Mutations in a minibinder against a CdiA tRNA nuclease domain protein

The target is the tRNA nuclease CdiA C-terminal domain-containing protein of a Candidatus Saccharibacteria bacterium, possibly represented here by a single domain.

Target sequence: MTKRVGKVIKIAGLNVWPHEQYMADQLANAGYTVEFIKPSNTRYQSTPDVYIDGEKWEMKSPRASSLKAVERNLKLGSWQSSKIVFTARRMKNIPDKAVQRELTKKLAELSKITVIKFITRHGDIIDIQ

Starting binder sequence: GFPHLYDDPDAAPYLAIADELLPGMSRDEKARFVYEQVEAAPDDASDDETLARVRRRARELAQ

Co-folded model of the target and the binder:
Amino acid sequence: MTKRVGKVIKIAGLNVWPHEQYMADQLANAGYTVEFIKPSNTRYQSTPDVYIDGEKWEMKSPRASSLKAVERNLKLGSWQSSKIVFTARRMKNIPDKAVQRELTKKLAELSKITVIKFITRHGDIIDIQ
Amino acid sequence: GFPHLYDDPDAAPYLAIADELLPGMSRDEKARFVYEQVEAAPDDASDDETLARVRRRARELAQ
């Protein structure tokens, strides 16, 4: 199997949260091109937009150790994009299998989300559709 | 933008706060304000705690 060459692209000096950098690095290791793009000036401080292979995605990495945090983060992300990247890396004591099952269940319930890329703690990328 | 925020009934209480306190903002500006304030709240914040945060921040911006 030939591994694709992935990369993370951002303008020098652009600050991203450590959890966003982690997720981008895992996607790049899996062969994706991840771009962080500073949004236009607004009245409010805004985080960079994230593009994966040219499509806009929302990254979610909750800290609360409950499955309720999964739904909250999916709903919030759905306000900006139908495509969500999710990691449970910062959720203590919840196994990836339980998170994956919850993501699959909520995708079926939340009509505004079309795909979730779940990044496991082992670095695997699972597409949930 | 925020293609699904105005259509989600769970966002309505936050948008009502922005309509009341930030009437000079455009529809897109209100949506971005709501999204960013809800996102900044802790993952385990209650609905009441999140509403209070949004209201407090809107009052600060209105001054």

Nothing here is measured in a laboratory: every structure, and every effect on binding, is a computed prediction.

Candidate 1. What E39S and D44T produce together is weaker predicted binding. In the starting design, which is the first baseline, Glu39 of binder helix 2 forms a salt bridge with target Lys60 and rests against target Leu76, while the binder's loop residue Asp44 lies against target Ala64. Serine has neither the charge nor the reach of glutamate, a plausible cause. However, the candidate cannot be placed reliably on the target, and the two effects cannot be separated.

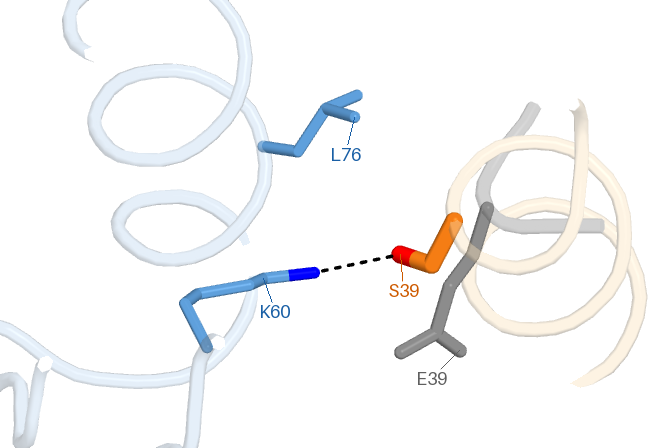
E39S is shown with target Lys60 and Leu76; in the close-ups, the old side chain is gray, the new one orange and target residues blue. Each close-up shows one of several predicted models, with close polar atoms joined by dashes; the text goes by what most predictions agree on, which may be fewer bonds.

Candidate 2. Taken on its own, E36A appears to disfavor binding strongly in the prediction. Glu36, in binder helix 2, has no persistent contact with the target, yet the alanine variant has no dependable binding mode. The contacts do not explain the loss, and the baseline stays.

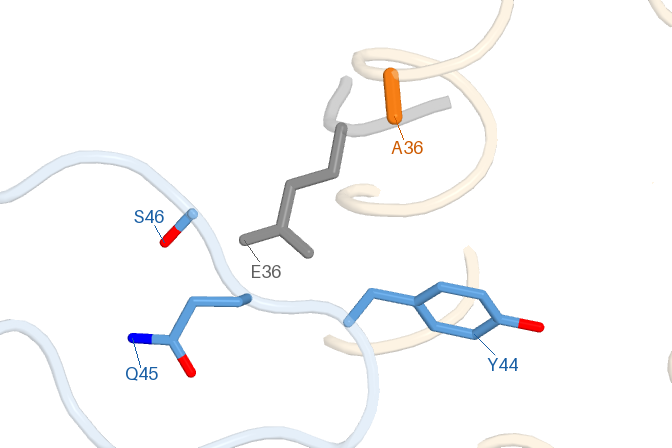
E36A is shown with target Tyr44, Gln45 and Ser46.

Candidate 3. A change is made to the binder: L61K. The predicted outcome for binding is essentially no change. Neither leucine nor lysine at this helix 3 position engages the target consistently, which may be why a charge can replace a hydrophobic group. The baseline keeps Leu61.

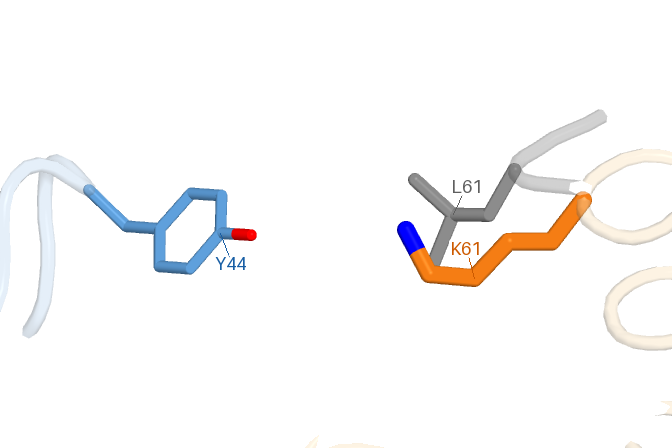
L61K is shown with target Tyr44.

Candidate 4. D10E and T50A are evaluated together, and the result is predicted to bind more loosely than the baseline. In binder helix 1, the longer Glu10 keeps the salt bridge to target Lys75 and adds packing against it. In helix 3, Thr50 grazes target Arg72, whereas Ala50 makes no lasting contact. Binder Phe2 and Arg32 gain contacts, but binder Tyr35 loses its hydrogen bond to target Gln80, and binder Glu39 leaves target Leu76. These losses may outweigh the gains, though neither mutation can be singled out.

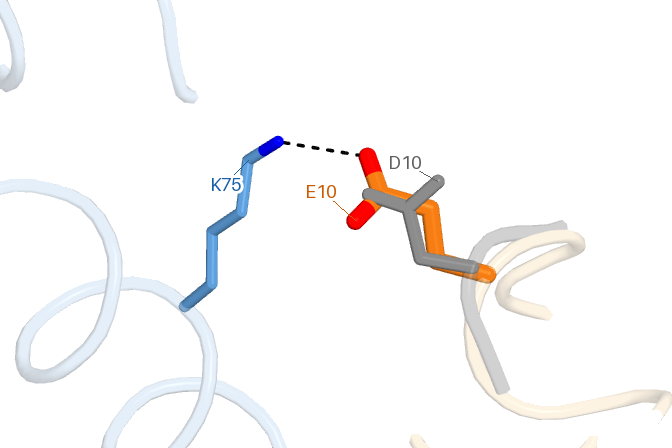
D10E is shown with target Lys75.

Candidate 5. What E39I produces is much weaker predicted binding. Isoleucine could in principle pack against target Leu76, but it cannot pair with target Lys60 as glutamate does, and no reliable complex emerges. With this mutation isolated, the likely reading is that binder position 39 needs a long, acidic side chain and that hydrophobic bulk is no substitute.

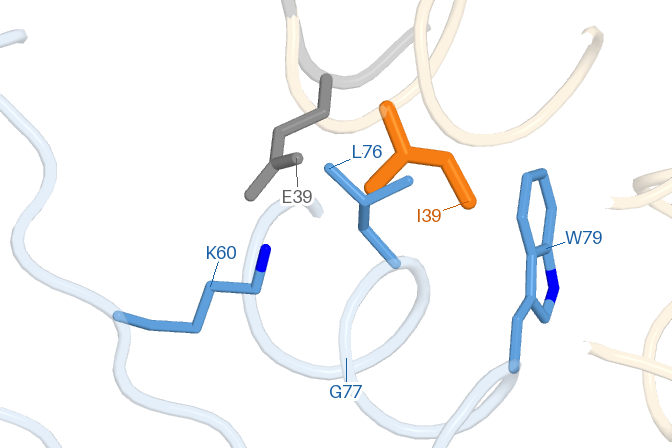
E39I is shown with target Lys60, Leu76, Gly77 and Trp79, with the variant laid onto the earlier design's pose.

Candidate 6. Taken together, D7E and V34L appear to disfavor binding strongly in the model. The binder's loop residue Asp7 only brushes target Lys112, while Val34 in helix 2 sits against target Trp79. Leucine may crowd that indole ring, but the variant's placement is too uncertain to show this, and D7E could also contribute. The starting design remains the baseline.

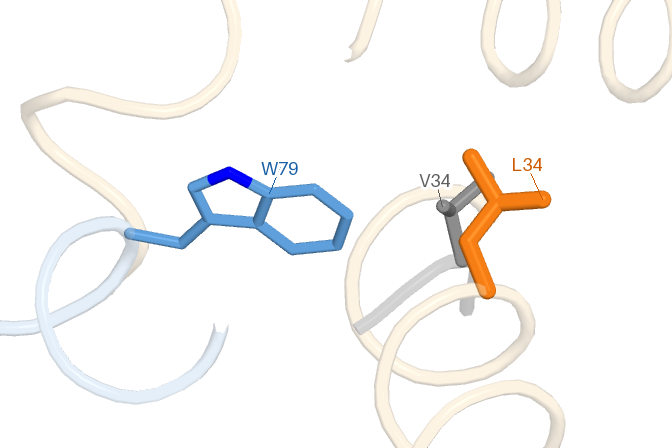
V34L is shown with target Trp79.

Candidate 7. The binder receives E36D, and the predicted outcome for binding is an improvement. Like glutamate, Asp36 has no stable target contact, and binder Tyr35 even loses its hydrogen bond to target Glu58, so the contacts do not account for the gain. Since alanine fares badly here, negative charge may matter, perhaps through longer-range attraction to a site rich in lysine and arginine. E36D enters the baseline.

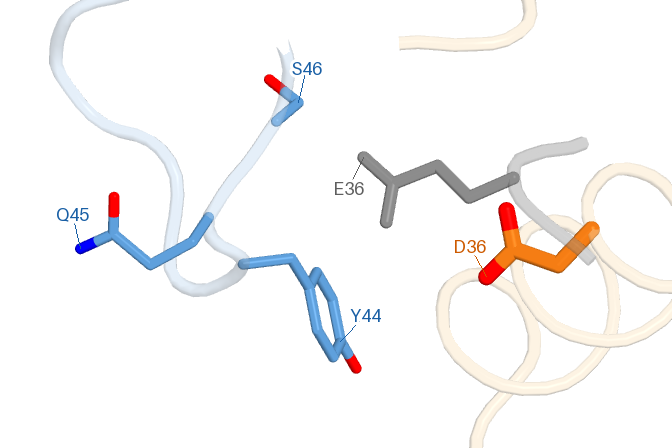
E36D is shown with target Tyr44, Gln45 and Ser46.

Candidate 8. Under evaluation are E39V and T50W, and the resulting binder is expected to hold the target far more loosely than the baseline. In the current baseline, binder Glu39 lies against target Leu76 and binder Thr50 hydrogen-bonds to target Arg72. Val39 only skims target Lys60 and Leu76, while Trp50 trades the hydrogen bond for packing on target Arg72 and Leu76. New salt bridges form elsewhere, but binder Val38 loses its backbone hydrogen bond to target Arg72, and binder Pro3 and His4 lose packing. Either the bulky indole or the missing glutamate could be responsible.

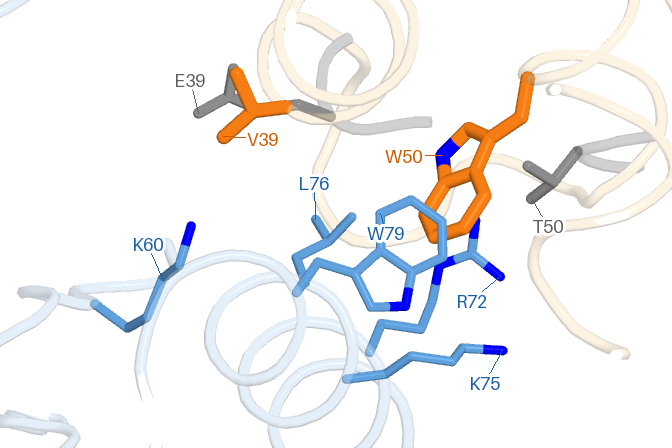
T50W and E39V are shown with target Lys60, Arg72, Lys75, Leu76 and Trp79.

Candidate 9. What A18M and R32Q produce together is tighter predicted binding. Position 18, in binder helix 1, has no steady hold on the target as alanine or methionine. Arg32 in helix 2 has none in this baseline either, and Gln32 lightly touches target Thr42 and Ser46. Binder Tyr35 regains its hydrogen bond to target Glu58 and gives up the one to Gln80. Removing a positive charge near a basic surface may help, as may better packing within the binder, but neither is tested alone. Both mutations are carried forward.

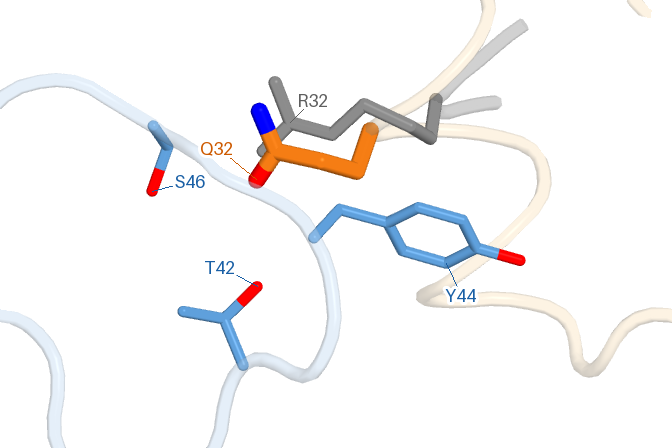
R32Q is shown with target Thr42, Tyr44 and Ser46.

Candidate 10. As a pair, L5G and D7S appear to disfavor predicted binding by a wide margin. Leu5, in the binder's N-terminal loop, lies against target Trp79, which glycine scarcely reaches. Ser7, like Asp7, has only marginal contact with target Lys112. Binder Phe2 and Pro3 come away from target Gln80, and binder His4 from target Ser78. A lost hydrophobic contact and a more flexible backbone could loosen the whole loop, although the lost charge may also count.

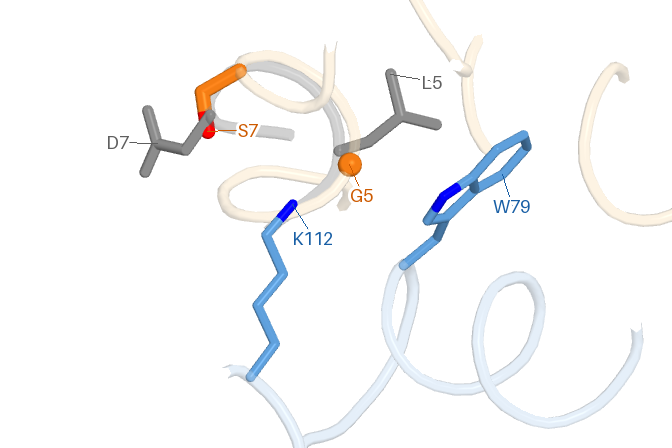
L5G and D7S are shown with target Trp79 and Lys112.

Candidate 11. Two changes are made to the binder: F2W and E29D. The computed outcome for binding is little or no change. Trp2 covers target Trp79 and Gln80 as Phe2 does. Asp29, in binder helix 2, keeps the packing of Glu29 on target Tyr44 and adds a hydrogen bond to target Asn41. Elsewhere, binder His4 gains a hydrogen bond to target Ser82 but loses its backbone pairing with Trp79, and binder Pro42 and Asp44 lose contacts. Gains and losses may cancel, and neither mutation is kept.

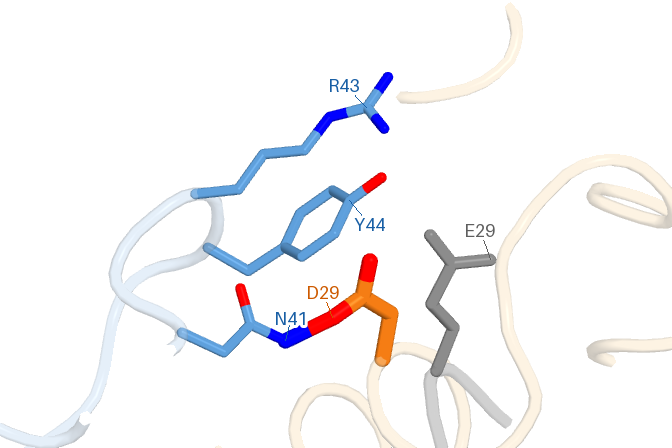
E29D is shown with target Asn41, Arg43 and Tyr44.

Candidate 12. The mutations examined are F2I and H4S, and they give a much looser predicted binder than the baseline. Ile2 hardly reaches target Trp79 and Gln80, against which the phenyl ring packs. Binder His4 contacts target Ser78, Trp79 and Lys112 and forms a backbone-to-backbone hydrogen bond with Trp79, while Ser4 maintains none of this. Binder Val34 also leaves target Trp79. Shrinking both loop residues probably weakens the grip around the indole.

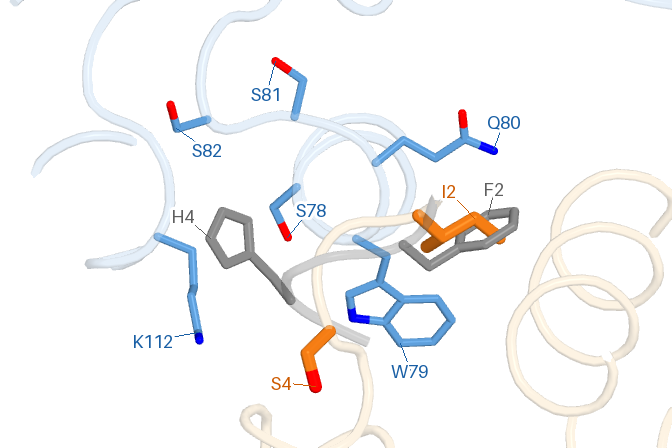
H4S and F2I are shown with target Ser78, Trp79, Gln80, Ser81, Ser82 and Lys112.

Candidate 13. What F2A produces is weaker modelled binding. The methyl group makes only glancing contact with target Trp79 and Gln80. Binder His4 and Val34 also lose packing, and new contacts from binder Asp7, Asp8 and Tyr35 apparently do not compensate. Along with the tryptophan and isoleucine variants, this suggests that a broad aromatic face at position 2 helps seat the loop. Phe2 stays.

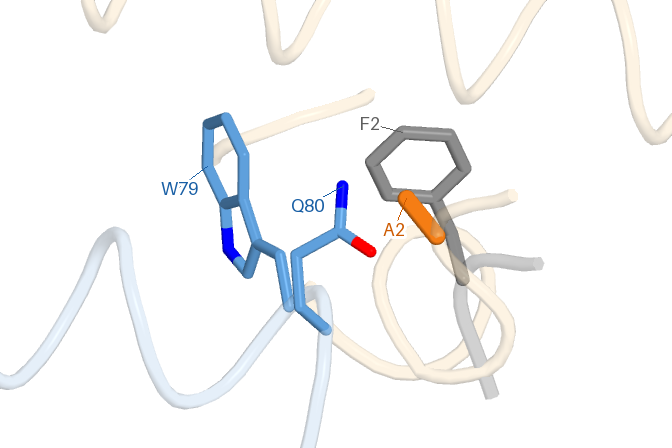
F2A is shown with target Trp79 and Gln80.

Candidate 14. Taken together, H4N and Y6F appear to favor binding in the prediction. Asn4 preserves the histidine's backbone pairing with target Trp79 and its packing on Trp79 and Lys112. Where histidine simply rests against target Ser78, the compact amide hydrogen-bonds to that residue's backbone. Binder loop position 6 has no regular target contact as tyrosine or phenylalanine. The new bond is a plausible source of the gain, but an indirect effect of Y6F is not excluded. Both mutations join the baseline.

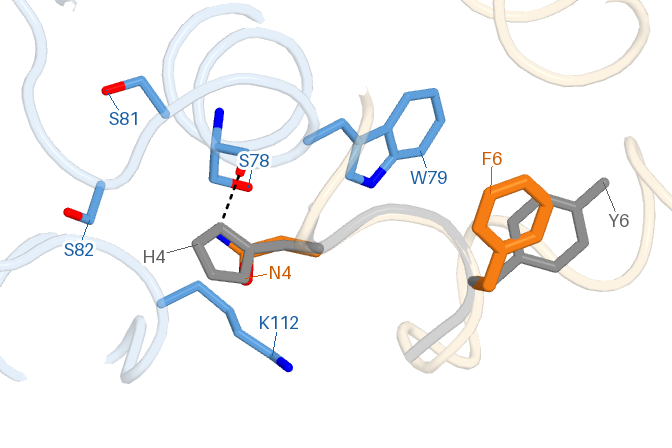
H4N and Y6F are shown with target Ser78, Trp79, Ser81, Ser82 and Lys112.

Candidate 15. The binder is given N4P, and the predicted outcome for binding is a steep decline. Pro4 still touches target Trp79, but the hydrogen bonds to the backbones of target Ser78 and Trp79 disappear. Proline has neither a side-chain amide nor a backbone NH, and it constrains the loop, which probably explains the loss. Binder Phe2 and Pro3 also lose packing, and binder Asp7 loses the salt bridge it now makes to target Lys112.

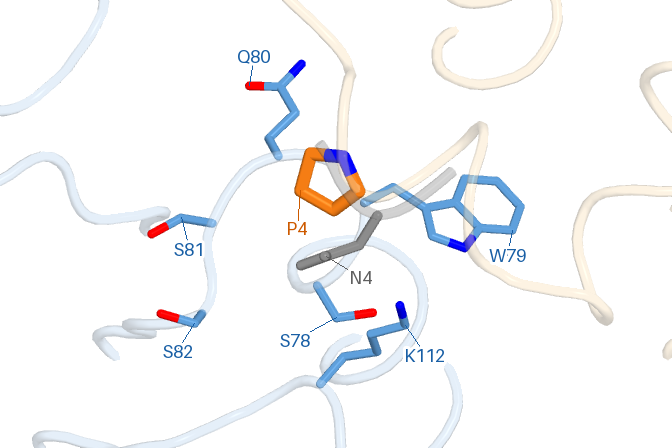
N4P is shown with target Ser78, Trp79, Gln80, Ser81, Ser82 and Lys112.

Candidate 16. It is N4Y that is evaluated, and the result is predicted to bind more loosely than the baseline. Tyr4 keeps the backbone pairing with target Trp79 and spreads over target Ser78, Trp79, Gln80 and Ser81. It forfeits the hydrogen bond to Ser78 and the contact with Lys112. Binder Asp7 also loses its salt bridge to target Lys112, and binder Met25 leaves target Tyr44. Broader packing seems a poor exchange for well-placed polar contacts, and Asn4 stays.

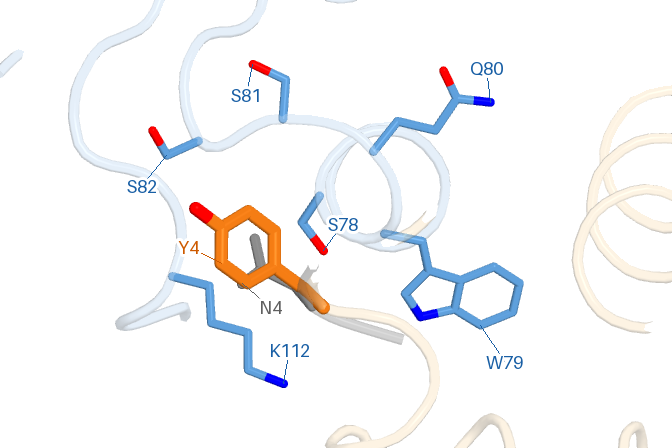
N4Y is shown with target Ser78, Trp79, Gln80, Ser81, Ser82 and Lys112.

The best design overall is candidate 14, which carries H4N, Y6F, A18M, R32Q and E36D. It is predicted to bind far better than the starting design, and its interface is modelled with confidence.

Final binder sequence: GFPNLFDDPDAAPYLAIMDELLPGMSRDEKAQFVYDQVEAAPDDASDDETLARVRRRARELAQ

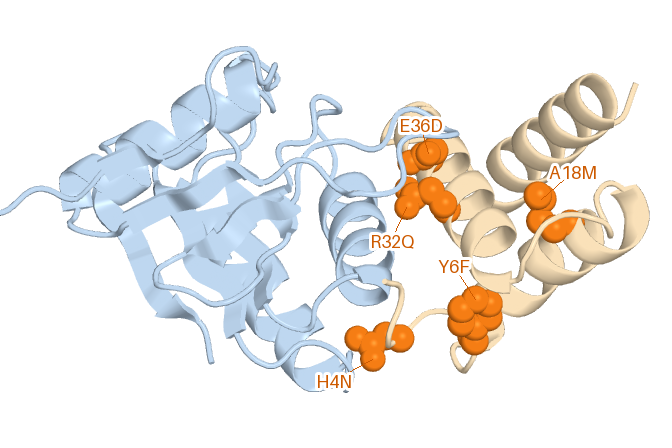
The final complex is shown with the target pale blue, the binder pale orange and the side chains that differ from the start as orange spheres.

The predictions favor a binder that encloses target Trp79, with Phe2, Leu5, Ala11, Tyr14, Val34 and Val38 supplying nonpolar surface and Asp8 a hydrogen bond. Position 2 is best kept aromatic. Position 4 suits asparagine, which can bond to the backbones of target Ser78 and Trp79.

Around this core, the modelled interface pairs binder acids with target bases: Asp7 with Lys112, Asp10 with Lys75, Glu29 with Arg43 and Glu39 with Lys60. Binder Tyr35 hydrogen-bonds to target Glu58 and Lys60, binder Thr50 to target Arg72, and binder Asp43 to target Asn73 and the Arg63 backbone, though Tyr35 and Asp43 are never varied. Aspartate is preferred at binder position 36 despite having no steady target contact.

The predictions argue against alanine at binder positions 2 and 36, proline or tyrosine at 4, and replacing Glu39. Glycine at 5, leucine at 34 and alanine or tryptophan at 50 also warrant caution, although each is seen only alongside another mutation.